The target is an OST-HTH/LOTUS domain-containing protein from Pseudomonadota.

Target sequence: MRGWLSSNTTDTKPPFPANFLLAALEQSSDEAGWAQLGTFGSYLTKLQPDFDSRLYGYKKLSDLVKAKTELFLTEERLAPGSTLKVLYLRAKQ

Starting nanobody binder, numbered sequentially along the chain: QVQLVESGGGLVQPGGSLRLSCAASRSLSDFFSVGWYRQAPGKERESVASHYRDGLIIYADSVKGRFTISRDNAKNTVYLQMNSLKPEDTAVYYCTTSSGGRGRRSWGQGTQVTVSS

Modelled complex:
């Protein structure tokens, strides 16, 4: 378990799990390298059931990926047959 | 550029074992991930096992407990030990590397695995 322990100001800050997130993204991406956020989130939970973006200071997974512009590019797309936008992400590098 | 050459495929009975090897022309530590995909006739290519540079290993659910990926960095070689083989494991198995992110994935030529009585 590599999550940030958030209950105590004296705890050593856990390292941000960049490589874990990038591995999960690779596993959930299409051949063009893009993943829908929901698919990515499902893979994170499958790989580490106790993963939670709130451990790293983000209320939602979408907030985390949008904030980590050094790791991710994000793009909103229309869902098929819908006016609802869906967030997609890919690795920056 | 990397060249990847697979070997070790063949015909095996259900319940049998095979060990695939993949010789890489570069150091495996140059890559974000090294691993194995497979493609059965009429199906899309799917990930089987991936070994990430930080030590993380991810298996497809259908092979967990039966397949083991490993690597020998001194020989630039990746292995896939396949035990308890089933007919649904029949596929061409491809060695692959990824630089991560927007880098291109590289593929070997593939080696056929056929599981049949």
């Amino acid at each position: 378990m590599r999550g940030w322990l958030s209950s105590n100001t004296t705890d050593t800050k856990p390292p941000f799990p960049a490589n874990f997130l990038l591995a999960a993204l690779e596993q959930s991406s299409d051949e063009a390298g893009w993943a829908q956020l929901g698919t990515f989130g499902s893979y994170l939970t499958k790989l580490q059931p106790d993963f939670d973006s709130r451990l790293y200071g983000y209320k939602k997974l979408s907030d985390l990926v949008k904030a980590k512009t050094e790791l991710f590019l994000t793009e909103e797309r229309l869902a098929p047959g819908s006016t609802l936008k869906v967030l997609y992400l890919r690795a920056k590098q | 550029q990397v060249q990847l050459v697979e070997s070790g495929g063949g015909l095996v009975q259900p319940g049998g074992s095979l060990r695939l090897s993949c010789a890489a022309s570069r150091s495996l530590s140059d890559f974000f991930s090294v691993g194995w995909y497979r493609q059965a006739p009429g199906k899309e290519r799917e990930s089987v096992a991936s070994h990430y540079r930080d030590g993380l290993i991810i298996y497809a659910d259908s092979v967990k407990g039966r397949f083991t990926i490993s690597r020998d960095n001194a020989k630039n070689t990746v292995y896939l030990q396949m035990n308890s083989l089933k007919p649904e494991d029949t596929a061409v198995y491809y060695c692959t590397t990824s630089s991560g992110g927007r880098g291109r994935r590289s593929w070997g030529q593939g080696t056929q695995v056929t599981v049949s009585s």

All structures and binding outcomes here are predictions from computer-generated interfaces, not measurements.

## Round 1

Problem: Binder Ile58, in CDR2, packs against target Gln27 and Leu47. In what direction, if any, would Ile58 to Gln move predicted binding?

Solution: Sharply downward, so the starting design remains the running best. The variant cannot be placed on the target with confidence. A polar amide is probably a poor partner for the hydrocarbon side chain of Leu47.

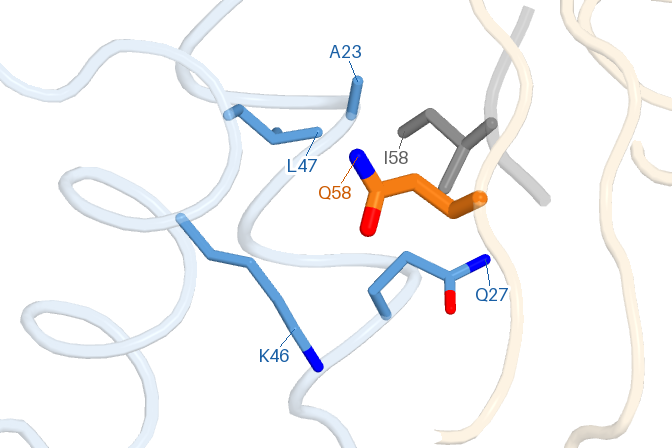
Ile58 to Gln near target Ala23, Gln27, Lys46 and Leu47, with the old side chain gray, the new one orange and target residues blue. In every panel, a dashed line is a polar contact in that particular model; the description keeps to bonds found in a majority of the models.

## Round 2

Problem: Binder Ser33, in CDR1, hydrogen-bonds to target Glu26. Binder Tyr52, in CDR2, packs on target Ala23 and Glu26 and hydrogen-bonds to Glu26 and Gln27. State how Ser33 to Thr with Tyr52 to Leu alters the interaction.

Solution: The predicted interaction is greatly diminished, with no reliable pose, and the pair is dropped. Leucine lacks tyrosine's ring and hydroxyl, while threonine adds a methyl group that may crowd the site. Either could be responsible.

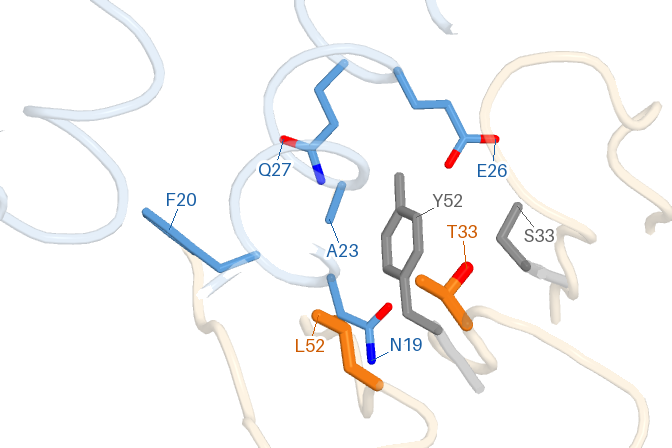
Tyr52 to Leu and Ser33 to Thr near target Ala23, Glu26 and Gln27.

## Round 3

Problem: Binder Ile58 rests on target Gln27 and Leu47, and binder Gly103, in CDR3, grazes target Gln93. Should a variant with Ile58 to Met and Gly103 to Arg bind worse than the running best?

Solution: Yes, it is predicted to bind far worse and is discarded. No dependable pose emerges. Methionine is nonpolar but lacks isoleucine's branched shape, and arginine adds bulk and charge to the loop. Their effects cannot be separated.

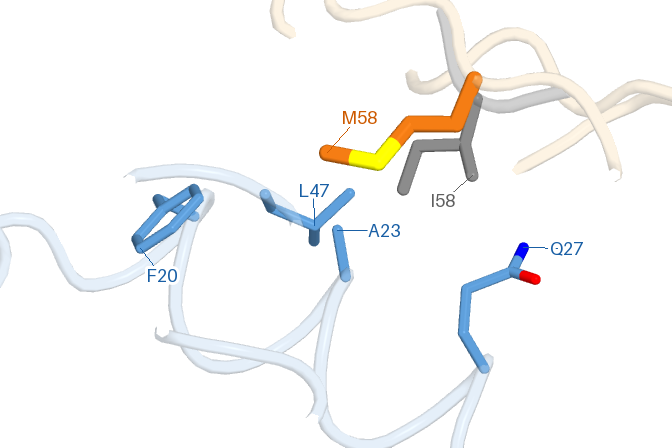
Ile58 to Met, laid onto the earlier design's pose, near target Phe20, Ala23, Gln27 and Leu47.

## Round 4

Problem: Binder Asp54, in CDR2, hardly reaches target Asn19, while binder Ser98, in CDR3, hydrogen-bonds to target Glu26. Does Asp54 to Glu with Ser98 to Gly represent an improvement?

Solution: Yes, a predicted improvement, and both substitutions enter the running best. Glu54 packs on Asn19 and hydrogen-bonds to it, whereas Gly98 only brushes Glu26. Binder Gly101 and Arg102 lose their backbone-to-backbone hydrogen bonds with target Gln93. Glutamate's longer reach may help, as may glycine's flexibility, but neither can be credited alone.

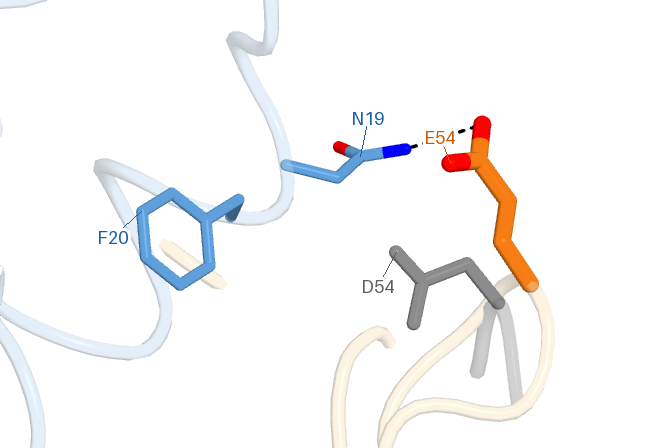
Asp54 to Glu beside target Asn19 and Phe20.

## Round 5

Problem: In the running best, binder Gly103 makes a backbone hydrogen bond to target Gln93. Which way, if any, would Gly103 to Ala move binding?

Solution: Neither way; predicted binding stays about level, and glycine is kept. Ala103 makes only faint contact with Gln93, which suggests that this hydrogen bond contributes little.

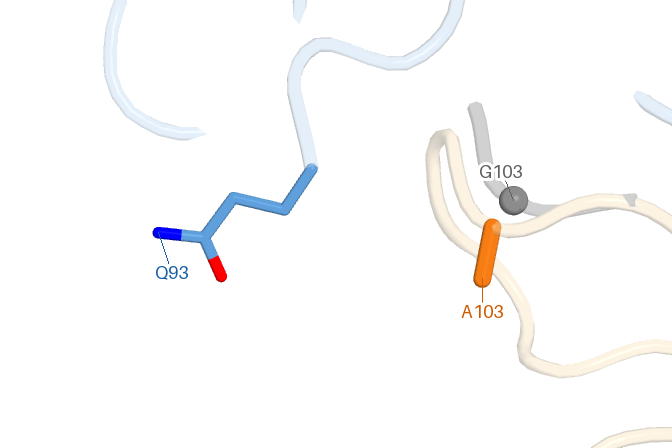
Gly103 to Ala beside target Gln93.

## Round 6

Problem: Binder Phe32, in CDR1, packs on target Asn19, Leu22 and Ala23. Binder Arg102, in CDR3, lies against target Arg90, Ala91 and Gln93, close to Arg90's like charge. State how Phe32 to Ile with Arg102 to Lys alters the interaction.

Solution: The modelled interaction is much weaker, no trustworthy pose is found, and neither substitution is kept. Isoleucine may cover the target helix less well than a flat ring. Lysine keeps the positive charge but loses arginine's broad tip, so it could also contribute.

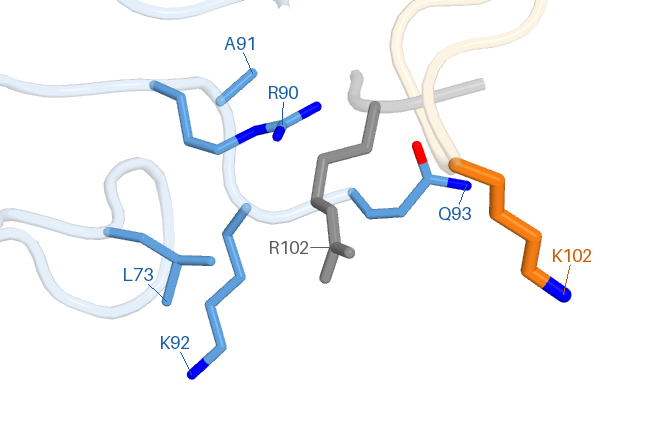
Arg102 to Lys, laid onto the earlier design's pose, near target Arg90, Ala91, Lys92 and Gln93.

## Round 7

Problem: Binder Gly98 skims target Glu26, and the backbone of binder Gly103 hydrogen-bonds to target Gln93. Should Gly98 to Arg with Gly103 to Asn bind worse than the running best?

Solution: Yes, it is expected to bind worse, so both glycines stay. Arg98 forms a salt bridge with Glu26, while Asn103 has no stable target contact. Replacing the glycines may restrict the loop's shape. Whichever substitution is responsible, a new salt bridge does not guarantee a better design.

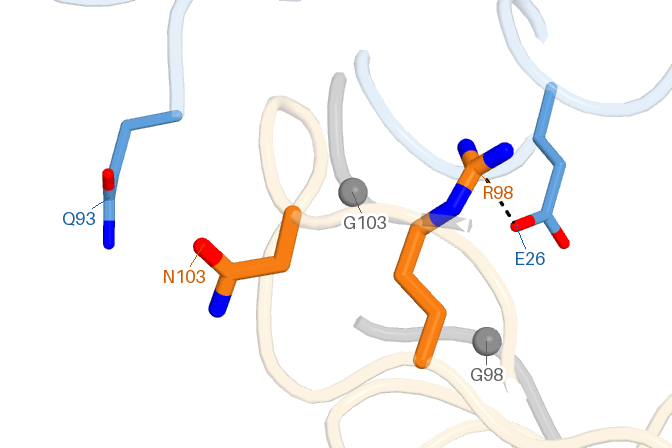
Gly98 to Arg and Gly103 to Asn with target Glu26 and Gln93.

## Round 8

Problem: Binder Glu54 packs on and hydrogen-bonds to target Asn19, and binder Gly98 lightly touches target Glu26. Is Glu54 to Leu with Gly98 to Ser an improvement?

Solution: No, it is a large predicted regression without a credible pose, and it is set aside. The starting design has Ser98 and does adopt a pose, so suspicion falls on leucine, which cannot hydrogen-bond to Asn19 through its side chain and may fit poorly there.

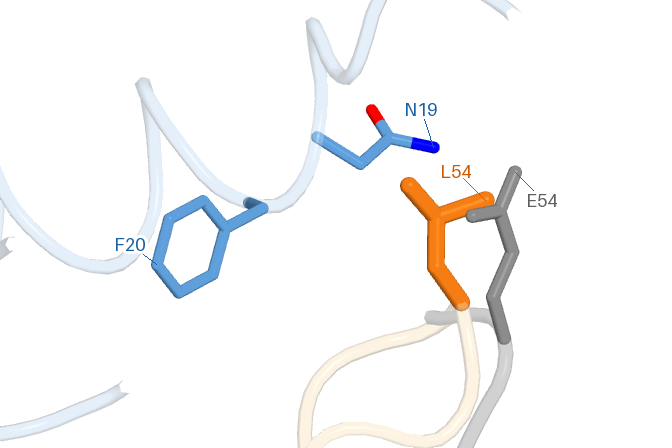
Glu54 to Leu, laid onto the earlier design's pose, beside target Asn19 and Phe20.

## Round 9

Problem: Binder Gly103 meets target Gln93 through a backbone hydrogen bond. In what direction, if any, would Gly103 to Thr move binding?

Solution: It stays roughly put in the prediction, and the running best is unchanged. Thr103 instead packs on target Ala32 and hydrogen-bonds to target Arg90. The new contacts may simply offset the old one; taken with the alanine result, this suggests that the position tolerates small side chains.

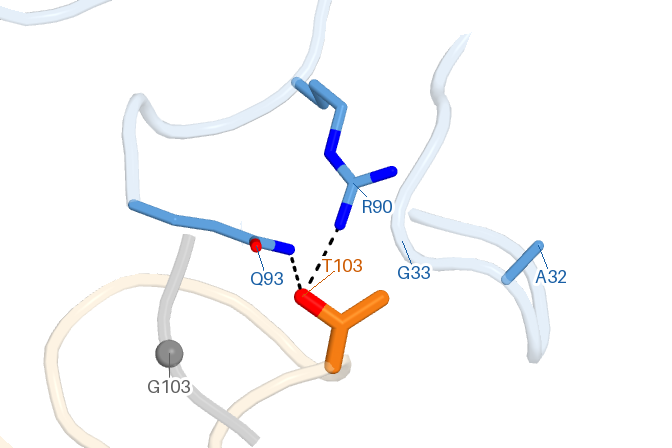
Gly103 to Thr, with the old binder laid onto the new pose, near target Ala32, Gly33, Arg90 and Gln93.

## Round 10

Problem: Binder Glu54 lies against target Asn19 and hydrogen-bonds to it. State how Glu54 to Phe alters the interaction.

Solution: The predicted interaction is enhanced, and Phe54 joins Gly98 in the running best. The hydrogen bond is gone, but the ring packs on target Asn19, Phe20 and Ala23. Covering this partly nonpolar helix surface with a broad aromatic face appears to be worth more than the polar contact.

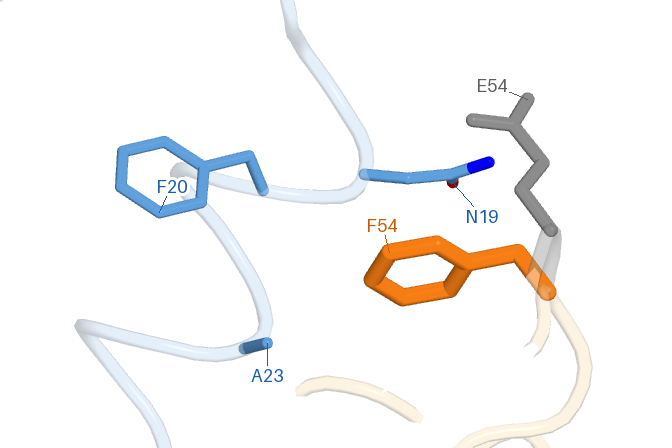
Glu54 to Phe against target Asn19, Phe20 and Ala23.

## Round 11

Problem: Binder Phe54 covers target Asn19, Phe20 and Ala23, and binder Gly101, in CDR3, makes a backbone hydrogen bond to target Gln93. Should Phe54 to Leu with Gly101 to Phe bind worse than the running best?

Solution: Yes, far worse by prediction, so it goes no further. Its placement on the target is uncertain. Leucine gives up the aromatic face, and a ring at position 101 may crowd the interface or distort the loop.

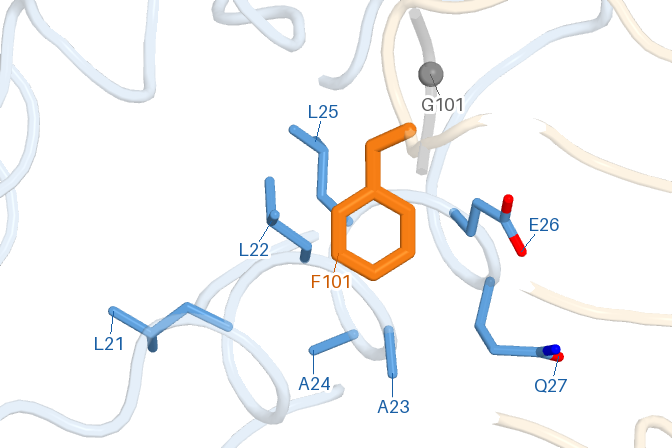
Gly101 to Phe, laid onto the earlier design's pose, near target Leu21 through Gln27.

## Round 12

Problem: Binder Phe32 sits on target Asn19, Leu22 and Ala23, and binder Gly98 just reaches target Glu26. Does Phe32 to Trp with Gly98 to Leu represent an improvement?

Solution: No, the computed result is a severe regression with no convincing pose, and both are dropped. Tryptophan may be too large for the site, and leucine brings nonpolar bulk near an acidic side chain. The pair does not reveal which matters more.

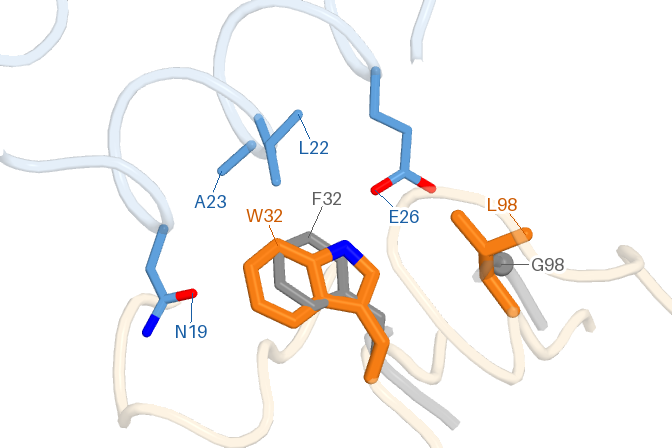
Phe32 to Trp and Gly98 to Leu near target Asn19, Leu22, Ala23 and Glu26.

## Round 13

Problem: Binder Ser50, in CDR2, hydrogen-bonds to target Gln27. Which way, if any, would Ser50 to His move binding?

Solution: Downward in the prediction, so serine stays. His50 scarcely contacts Gln27, binder Tyr52 loses a hydrogen bond to the backbone of target Ala23, and binder Glu44 comes close to the like-charged target Glu31. The larger ring probably nudges the binder out of position.

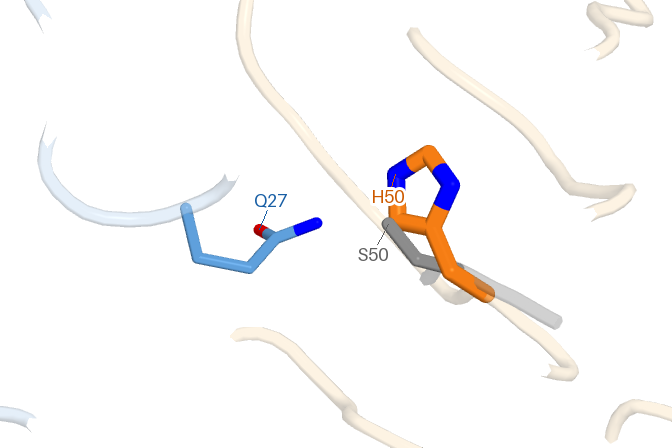
Ser50 to His beside target Gln27.

## Round 14

Problem: Binder Ser33 hydrogen-bonds to target Glu26, and binder Phe54 packs on target Asn19, Phe20 and Ala23. State how Ser33 to Asn with Phe54 to Leu alters the interaction.

Solution: The interaction is predicted to be greatly diminished, and the variant, which lacks a reliable pose, is discarded. Asparagine can donate hydrogen bonds but may not fit where serine does. Leu54 again accompanies a steep drop, though always so far with a second substitution.

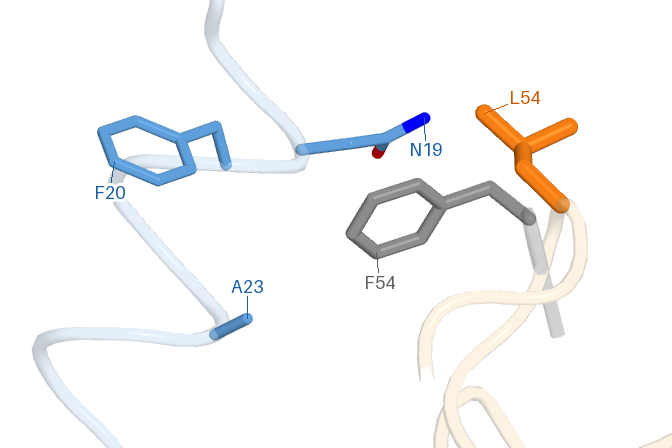
Phe54 to Leu, laid onto the earlier design's pose, near target Asn19, Phe20 and Ala23.

## Round 15

Problem: Binder Phe32 packs against target Asn19, Leu22 and Ala23, while binder Ser99, in CDR3, grazes target Glu26. Should Phe32 to Pro with Ser99 to Phe bind worse than the running best?

Solution: Yes, it is expected to bind much worse and is not kept. No pose is predicted with confidence. Proline removes the aromatic ring and constrains the CDR1 backbone, while Phe99 may crowd Glu26; either could explain the loss.

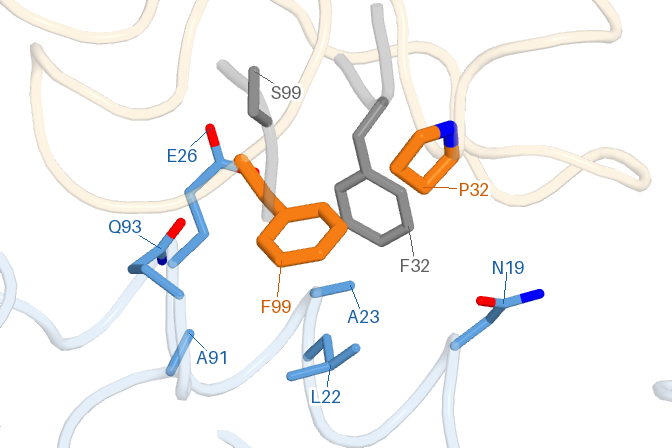
Ser99 to Phe and Phe32 to Pro near target Asn19, Leu22, Ala23, Glu26, Ala91 and Gln93.

## Round 16

Problem: Binder Ser33 makes a hydrogen bond to target Glu26. Is Ser33 to Ala an improvement?

Solution: No, a predicted regression, so serine is retained. Ala33 makes only slight contact with Glu26, and binder Glu44 ends up near the like-charged target Glu31. Since the substitution removes just the hydroxyl, its hydrogen bond probably helps seat the binder.

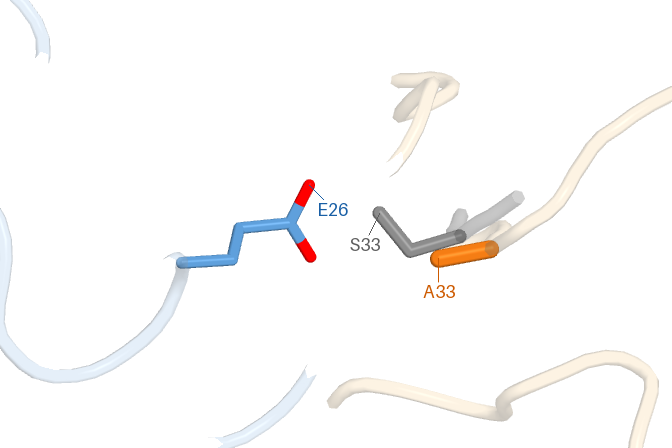
Ser33 to Ala beside target Glu26.

## Round 17

Problem: Binder Tyr52 packs on target Ala23 and hydrogen-bonds to its backbone, as well as to target Glu26 and Gln27. In what direction, if any, would Tyr52 to Ser move binding?

Solution: Steeply downward in the model, and tyrosine stays. Ser52 holds no lasting target contact. Binder Ser50 loses its hydrogen bond to Gln27 and binder Phe54 leaves Ala23, although binder Arg105 gains packing on Glu26. A hydroxyl apparently needs the ring's reach here, and tyrosine seems to steady its neighbors too.

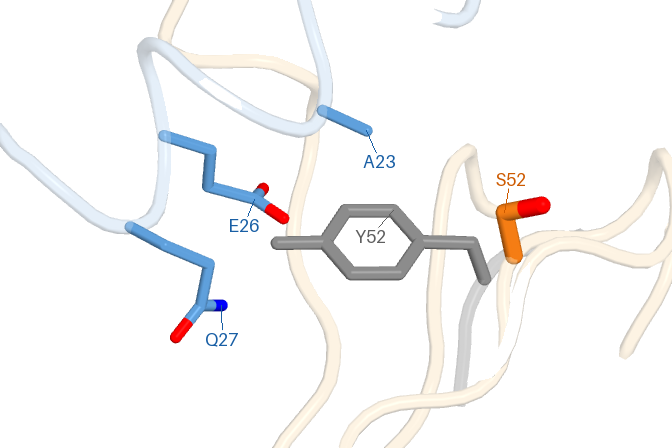
Tyr52 to Ser near target Ala23, Glu26 and Gln27.

## Round 18

Problem: Binder Phe54 lies across target Asn19, Phe20 and Ala23. State how Phe54 to Leu alone alters the interaction.

Solution: The predicted interaction is greatly diminished, so phenylalanine remains. Leu54 only brushes Asn19. Binder Phe32 loses its packing on Asn19, Tyr52 its hydrogen bond to the Ala23 backbone, and Gly100 its backbone hydrogen bond to target Glu26.

Leucine could thus account for the drops in rounds 8, 11 and 14 without help from the accompanying substitutions. It seems to offer neither glutamate's hydrogen bonding nor phenylalanine's broad face.

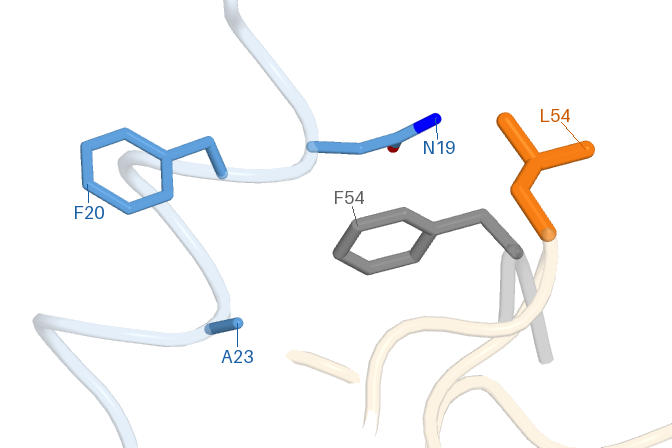
Phe54 to Leu near target Asn19, Phe20 and Ala23.

## Round 19

Problem: In CDR3, binder Gly100 makes a backbone hydrogen bond to target Glu26, and binder Arg102 packs on target Lys92. Should Gly100 to Ala with Arg102 to Tyr bind worse than the running best?

Solution: Yes, predicted binding is worse, and neither is adopted. Ala100 has no consistent target contact, Tyr102 merely skims target Gln93, and binder Gly103 loses its backbone hydrogen bond to Gln93. The loop probably shifts, though either substitution could be the cause.

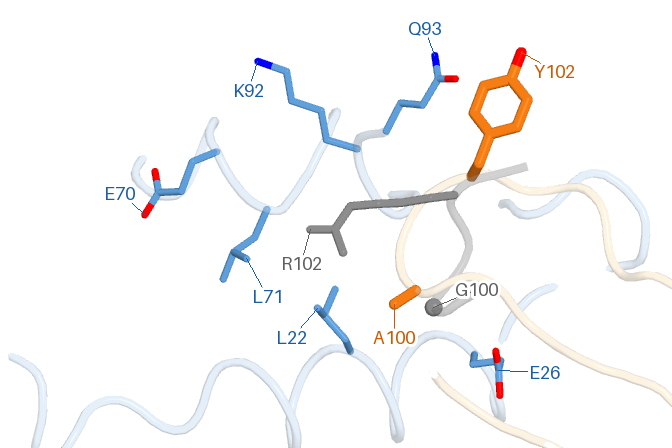
Arg102 to Tyr and Gly100 to Ala near target Leu22, Glu26, Lys92 and Gln93.

## What the target wants from a binder

The best design overall comes from round 10 and differs from the start by Asp54 to Phe and Ser98 to Gly. It is predicted to bind far better than the start, with moderate confidence in the modelled interface.

Final sequence: QVQLVESGGGLVQPGGSLRLSCAASRSLSDFFSVGWYRQAPGKERESVASHYRFGLIIYADSVKGRFTISRDNAKNTVYLQMNSLKPEDTAVYYCTTGSGGRGRRSWGQGTQVTVSS

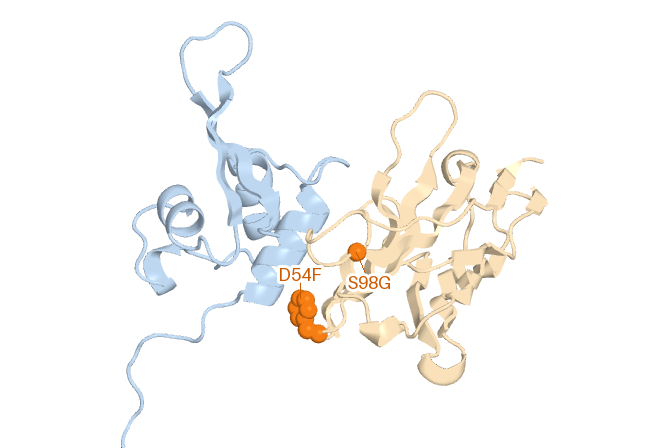
The whole final complex, with the target pale blue, the binder pale orange and the side chains that differ from the start as orange spheres.

The predictions favor aromatic rings along the target helix spanning Asn19 to Gln27. Binder Phe54 covers Asn19, Phe20 and Ala23, while Tyr52 combines packing with hydrogen bonds to Ala23, Glu26 and Gln27. Binder Phe32 adds cover over Asn19, Leu22 and Ala23, though it is never changed alone.

They also favor small hydroxyl side chains at binder positions 33 and 50, facing target Glu26 and Gln27, and nonpolar Ile58 against target Leu47. Salt bridges from binder Arg105 to target Glu26 and framework Asp61 to target Lys46 persist but are untested.

In CDR3, the favored design is glycine-rich, reaching target Glu26 and Gln93 through its backbone while Arg102 rests on target Lys92. Alanine or threonine at binder position 103 makes little predicted difference.

The clearest binder substitutions to avoid, by prediction, are leucine at 54, serine at 52 and glutamine at 58, followed by histidine at 50 and alanine at 33. Bulky replacements in CDR3 also fare poorly, but that evidence comes only from paired substitutions.